An arginine sat beside a cluster of hydrophobic strand residues on the target, the probable flagellum biosynthesis repressor FlbT from Sinorhizobium medicae. Helices and loops formed the rest of the site, and the binder was a nanobody. Every structure here was modeled, and every verdict on binding was a prediction drawn from scoring that model's interface, not a measurement.

Target: MKSTLRISLKSGERIFVNGAVLRVDRKVAIEFLNDVTFLLENHVLQPEDATTPLRQLYFIAQMILINPEGADQSTSMFRKSIVMLVNCFRNDEVLAELKRIDGLVTQGRAFEALKAIRALYPIEDQILNAQEMTPATVEQIRKEIAPWR

Starting nanobody: QVQLVESGGGVVQPGRSLRLSCAASGFTSGFFREGWYRQAPGKQRELVASIFGFFGGPNYADSVKGRFTISRDNSKNTMYLQMNSLKPEDTAVYYCATQKLIFLVLRQYWGQGTQVTVSS

A model of the two together, with the target as the first chain:
């Protein structure tokens, strides 16, 4: 048995698997026998935590994944967000990854886009802590990402 | 469990102002979109104003832009709608509503509504 994914869940822990939200009533181990889309509880971003540009992008991509009825609107928000972020970040690694992330969403691979955005969090934190992106720029991004409707 | 309670409705003359309040109680973490809706007799419910929680900027229906202002006092967990230059066309039952994300499940909560009547 190799290349399968095993996950341990604690009692009461939740998981998103291919559109279903599950909660276990005791400690369990789950083995995925084929490729699945899933989010562990600690990878779910709550609205109050989407306080940085890339965390906001993550939340939009998360909405594409979990709300298929609103996916067209969320994808439009995502495209607008990508364009804005490419014009705001200077870091070459972030810019290259934003292009890759946009491609993933265009291909319908929002789950992989979420993983790629999370991988940028340490770099974003360095950029914000070093004030390489001003608080005013962060606020402008917030206003423009959440349009009416 | 979330409970939303509106207050501040009433009967006013055209050109006057009212301020609606929406106090939220219970488990309030996870709110990401909060807003005011209205429904006039014989009409469909329409969005008046909203705040997309972590994204900051308020949004308004065209019919109320420049006259109405939505705001929030986080310390009181209360949302407000300041309604200035009221017109008879603003007469409706006003409802506050919030969308909450519980893990990855979307939930929407409504208040019971408050009547606003604008007449001479």
């Amino acid at each position: 048995m190799k290349s399968t994914l095993r996950i341990s869940l604690k009692s009461g822990e939740r998981i998103f698997v291919n559109g279903a939200v599950l909660r276990v009533d005791r400690k369990v181990a789950i083995e995925f026998l084929n490729d699945v889309t899933f989010l562990l509880e600690n990878h779910v971003l709550q609205p109050e935590d989407a306080t940085t540009p890339l965390r906001q992008l993550y939340f939009i991509a998360q909405m594409i994944l979990i709300n298929p009825e609103g996916a067209d609107q969320s994808t439009s928000m995502f495209r607008k967000s990508i364009v804005m972020l490419v014009n705001c970040f200077r870091n070459d690694e972030v810019l290259a990854e934003l292009k890759r992330i946009d491609g993933l969403v265009t291909q319908g691979r929002a789950f992989e886009a979420l993983k790629a955005i999370r991988a940028l969090y340490p770099i974003e934190d360095q950029i914000l802590n070093a004030q390489e992106m001003t608080p005013a720029t962060v606020e402008q991004i917030r206003k423009e990402i959440a349009p009416w409707r | 469990q979330v409970q939303l309670v509106e207050s501040g409705g009433g009967v006013v003359q055209p050109g006057r102002s009212l301020r609606l309040s929406c106090a939220a109680s219970g488990f309030t973490s996870g709110f990401f979109r909060e807003g005011w809706y209205r429904q006039a007799p014989g009409k469909q419910r329409e969005l008046v104003a909203s705040i997309f929680g972590f994204f900051g900027g308020p949004n308004y229906a065209d019919s109320v832009k420049g006259r109405f202002t939505i705001s929030r006092d986080n310390s009181k967990n209360t949302m407000y709608l300041q309604m200035n230059s009221l017109k008879p066309e603003d007469t409706a039952v006003y409802y506050c509503a919030t969308q909450k994300l519980i893990f990855l499940v979307l939930r929407q909560y409504w208040g019971q509504g408050t009547q606003v009547t604008v007449s001479s």

Numbering runs sequentially along each chain rather than by an antibody scheme. Each candidate was made from the baseline, the best design up to that point.

## Candidate 1: F54A and F55L

These mutations trimmed two CDR2 phenylalanines, whose contacts were unknown because the starting nanobody could not be placed reliably on FlbT. The candidate was level with the start by the score. Its placement was still uncertain, and neither mutation was kept.

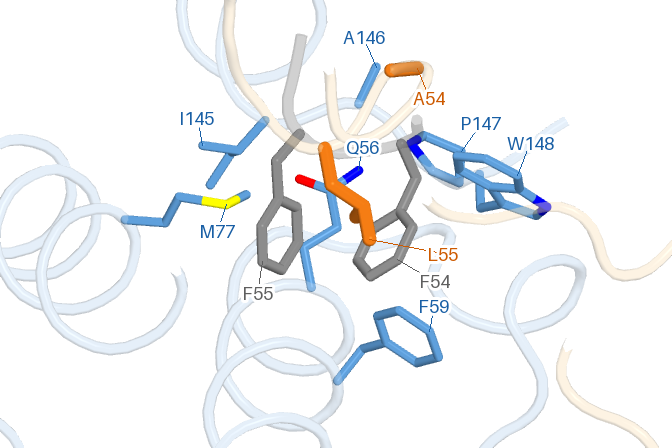
F54A and F55L near target Gln56, Phe59 and Trp148, with the old binder overlaid on the new pose, old side chains gray, new ones orange and target residues blue. Only one of the repeated predictions is pictured each time, with dashes for its possible hydrogen bonds; the text goes by what most predictions agree on, which may be fewer bonds.

## Candidate 2: G53T and G57I

Two CDR2 glycines, also without assignable contacts, received branched side chains. The result was superior by the score and became the baseline. In the pose that emerged, Ile57 lay against target Met77 and Lys80, while Thr53 grazed target Trp148. A stiffer loop and added hydrophobic surface could both have helped, but the mutations were not tested separately.

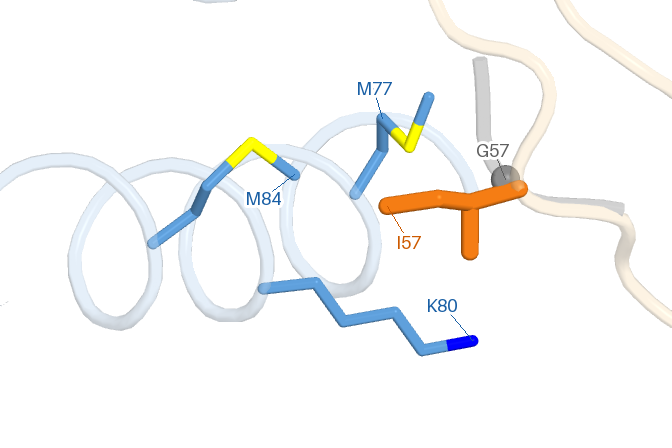
G57I beside target Met77, Lys80 and Met84, with the old binder overlaid on the new pose.

## Candidate 3: F55N

Phe55 of CDR2, which rested on the target's helical Gln56 and Ile60, became a small amide. The score was essentially unchanged, so the baseline stood. Asn55 only brushed those residues and Trp148, but the pose shifted and binder Phe54 moved from target Pro47 onto Ala50, Gln56 and Ile60. The neighboring ring probably covered the loss.

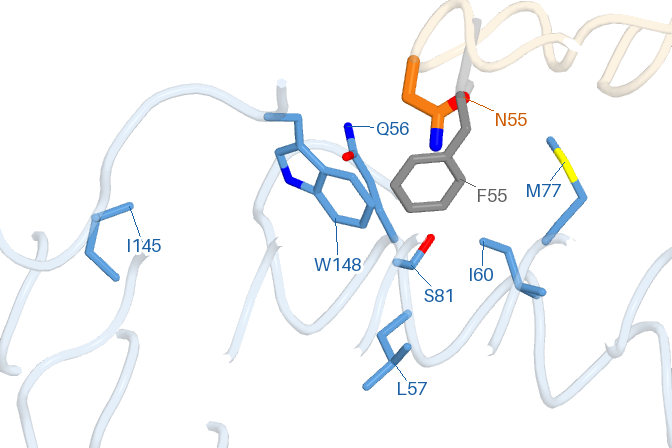
F55N near target Gln56, Ile60 and Trp148.

## Candidate 4: P58Y and F103D

Before these mutations, CDR2 Pro58 had skimmed target Lys80, and CDR3 Phe103 had leaned on target Arg14. The pair scored about even with the baseline and was dropped. In a shifted pose, Tyr58 met target Ala146 and Pro147, and Asp103 formed a salt bridge with Arg14. The cost of stripping water from the charges may have offset their attraction.

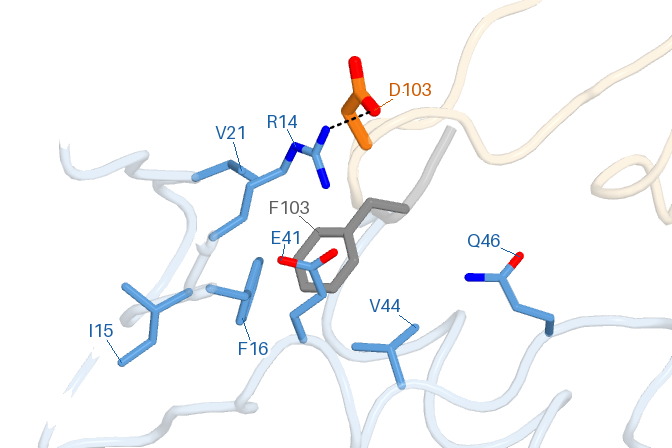
F103D near target Arg14, Glu41 and Gln46.

## Candidate 5: F103K

The same CDR3 phenylalanine, still against target Arg14, was replaced with lysine. This was far superior by the score and was carried forward. Lys103 packed against target Glu41 and made a backbone hydrogen bond to Gln46. Binder Gly30 gained a backbone hydrogen bond to target Glu48, and Phe54 took over target Gln56 from Phe55. A flexible cation near Glu41 may have let the loops settle better, although no salt bridge appeared.

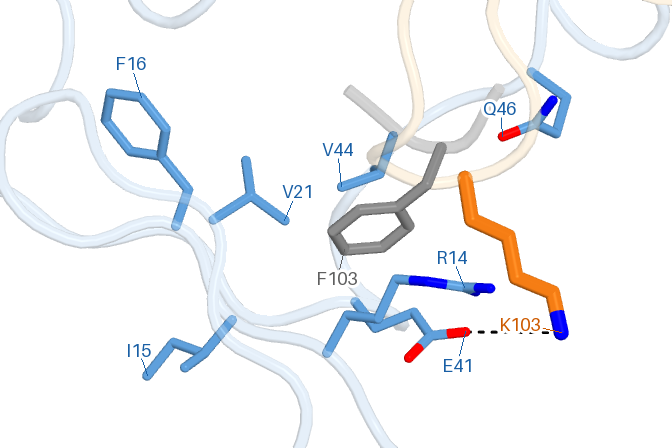
F103K near target Arg14, Glu41 and Gln46.

## Candidate 6: I51S and L104V

CDR2 Ile51 had no consistent target contact, whereas CDR3 Leu104 sat among target Arg14, Ile15, Phe16, Val21 and Val44. Shrinking both made no real difference to the score, and neither mutation was retained. Val104 lost Ile15 but held the rest, apparently enough of this mostly hydrophobic patch.

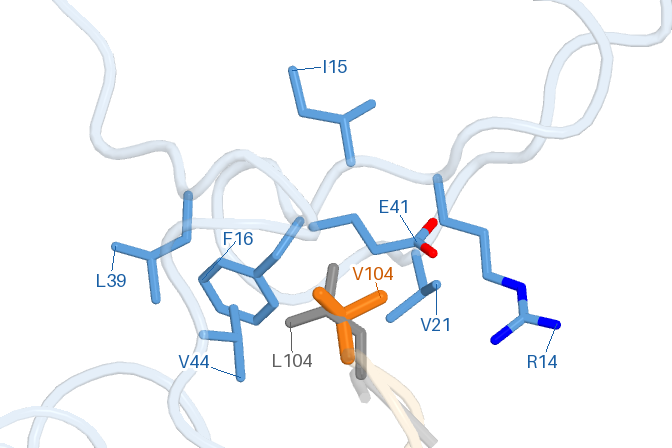
L104V among target Arg14, Ile15, Phe16, Val21 and Val44.

## Candidate 7: E34M and L106V

CDR1 Glu34 had touched target Trp148, and CDR3 Leu106 had touched target Asn67. By the score the double mutant was superior, making it the baseline. Both new side chains kept those partners, while binder Arg33 gained hydrogen bonds to target Asn67 and Gln73. Methionine plausibly suited an indole ring better than a carboxylate did, but the credit belonged to the pair.

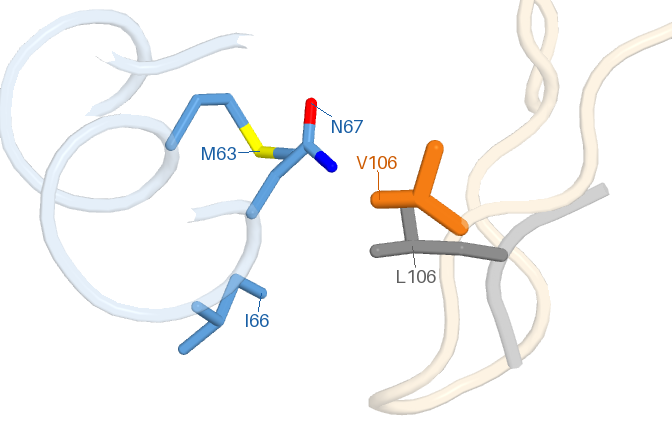
L106V beside target Met63, Ile66 and Asn67.

## Candidate 8: F52L and L104F

CDR2 Phe52 had covered target Phe59, Ile60, Ser74 and Met77, while binder Leu104 still occupied the strand patch. The swap proved slightly superior by the score and was kept. Leu52 retained only Ile60 and Met77, but Phe104 added target Leu39, Leu40 and Glu41 to the leucine's contacts. Fuller coverage there may have outweighed the loss on the helices.

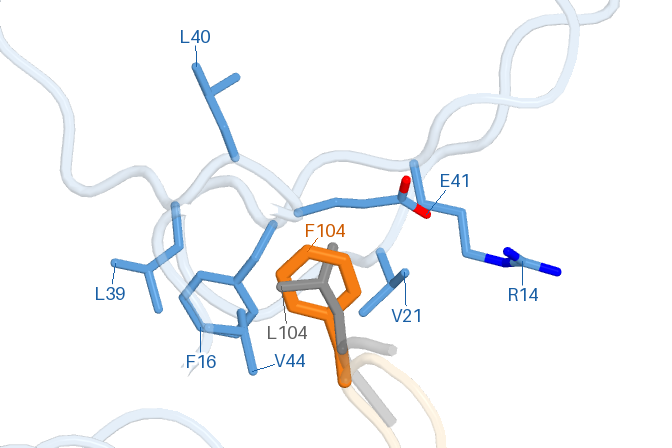
L104F among target Phe16, Val21, Leu39, Leu40 and Glu41.

## Candidate 9: S50Y and P58M

In CDR2, Ser50 had hydrogen-bonded to target Gln73, and the Pro58 backbone to target Lys80. Enlarging both gave a design far inferior by the score, which was discarded. Tyr50 bonded to the Gln73 backbone and pressed on Gln73 and Met77, and Met58 kept the Lys80 bond. Farther away, CDR1 rearranged, with Ser29 and Gly30 leaving target Glu48. Extra bulk or the missing proline may have changed how the nanobody sat.

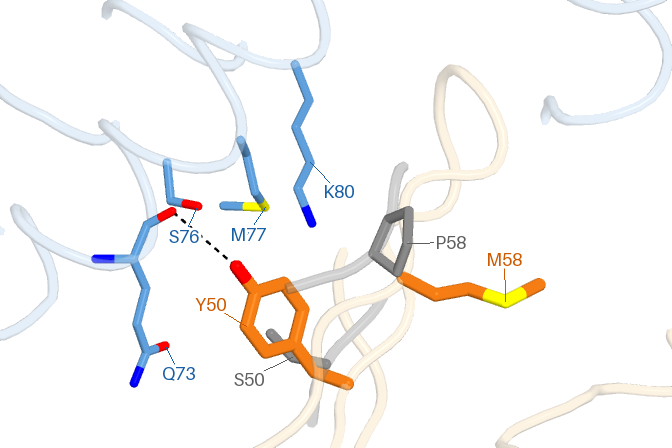
S50Y and P58M near target Gln73, Ser76, Met77 and Lys80.

## Candidate 10: M34V and P58E

These mutations replaced binder Met34, against target Trp148, and Pro58, bonded to target Lys80. The score rated the candidate far inferior, and the baseline stayed. Both local contacts survived, yet CDR1 again left target Glu48, with Ser29 moving to target Trp148 and Arg149. Losing proline's rigidity was the shared suspect in candidates 9 and 10. However, neither isolated it, and candidate 4 had tolerated tyrosine there in an earlier background.

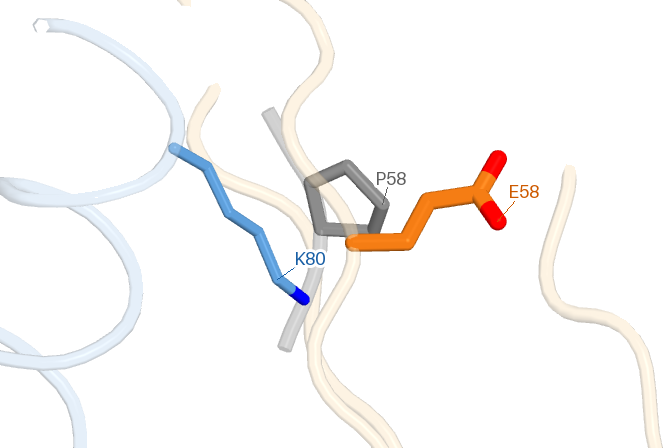
P58E beside target Lys80.

## Candidate 11: L52V

CDR2 Leu52, in contact with target Ile60 and Met77, was shortened. The candidate roughly tied with the baseline and was not adopted. Val52 reached only Met77, but binder Phe54 picked up Ile60, perhaps compensating again.

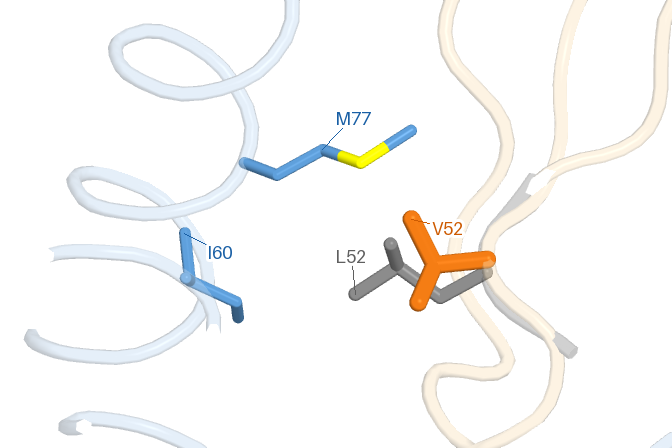
L52V beside target Ile60 and Met77.

## Candidate 12: F55N and L101F

By now CDR2 Phe55 contacted target Gln56, Met84, Ile141 and Glu144, and CDR3 Leu101 contacted target Phe59 and Met63. Mutating both was superior by the score and set a new baseline. Asn55 made only glancing contacts. Phe101 kept the leucine's partners, extended to target Val44, Gln46, Gln62 and Ile66, and made a backbone hydrogen bond to Gln46. Either the broader packing or the removal of bulk from CDR2 could have explained the gain.

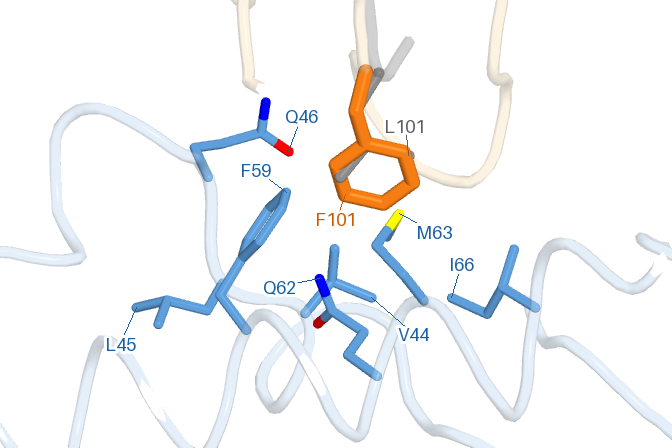
L101F among target Val44, Gln46, Phe59, Gln62, Met63 and Ile66.

## Candidate 13: F101L

This reversion removed the CDR3 ring that spanned target Val44, Phe59 and Ile66, leaving binder Asn55 in place. The score hardly moved, and the baseline kept Phe101. Leu101 touched just target Pro47, Phe59 and Met63, so the ring's extra reach seemed dispensable. That pointed toward F55N for the previous gain, although its neutral result in candidate 3 suggested a dependence on context.

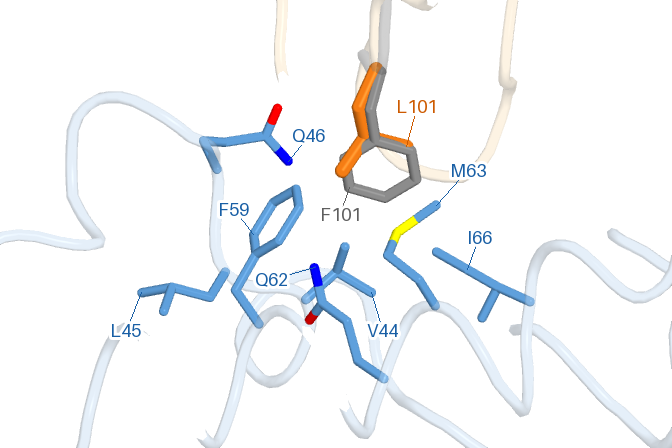
F101L near target Gln46, Phe59, Met63 and Ile66.

## Candidate 14: F104Y

A hydroxyl was added to CDR3 Phe104, which lay in the patch around target Ile15, Phe16 and Val21. The candidate was comparable by the score and was not kept. Tyr104 preserved the packing and hydrogen-bonded to the backbones of target Arg14, Leu39 and Glu41. Those bonds may only have repaid the cost of burying the hydroxyl.

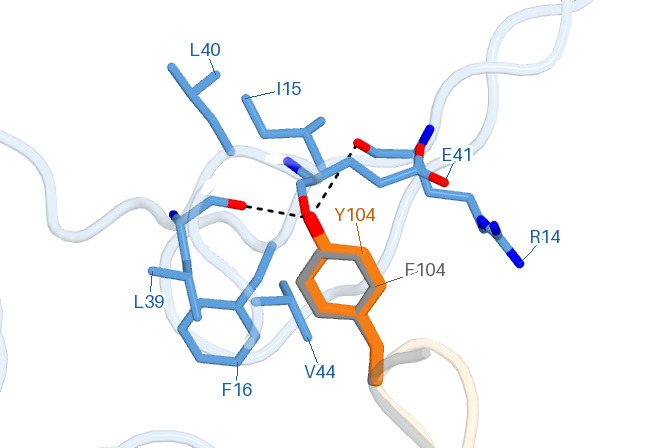
F104Y among target Arg14, Phe16, Leu39 and Glu41.

## The resulting design

Candidate 12 was the best overall, far superior to the start by the score and with a confidently predicted interface. It carried E34M, F52L, G53T, F55N, G57I, L101F, F103K, L104F and L106V.

Final nanobody: QVQLVESGGGVVQPGRSLRLSCAASGFTSGFFRMGWYRQAPGKQRELVASILTFNGIPNYADSVKGRFTISRDNSKNTMYLQMNSLKPEDTAVYYCATQKFIKFVVRQYWGQGTQVTVSS

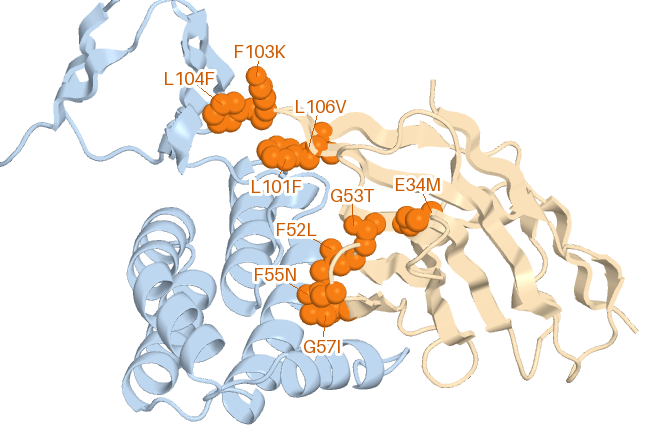
The final complex, with the target pale blue, the binder pale orange and side chains that differ from the start as orange spheres.

The predictions favored hydrophobic side chains on both the strands and the helices of FlbT. Binder position 104 covered the strand patch, where phenylalanine and tyrosine did about equally well, and position 101 took leucine or phenylalanine against target Phe59 and Met63. In CDR2, Leu52, Phe54 and Ile57 covered the surface around target Ile60 and Met77, while position 55 needed no ring.

Polar contacts completed the modeled interface: binder Ser29 and Gly30 bonded to target Glu48, and binder Arg33, Tyr37 and Ser50 to target Gln73. Lysine at binder position 103 was the clearest single preference, even though it ended up near the like charge of target Arg14. The predictions disfavored replacing binder Pro58 together with a bulky residue at 50 or valine at 34, and they gave no automatic reward for an extra salt bridge or hydrogen bond.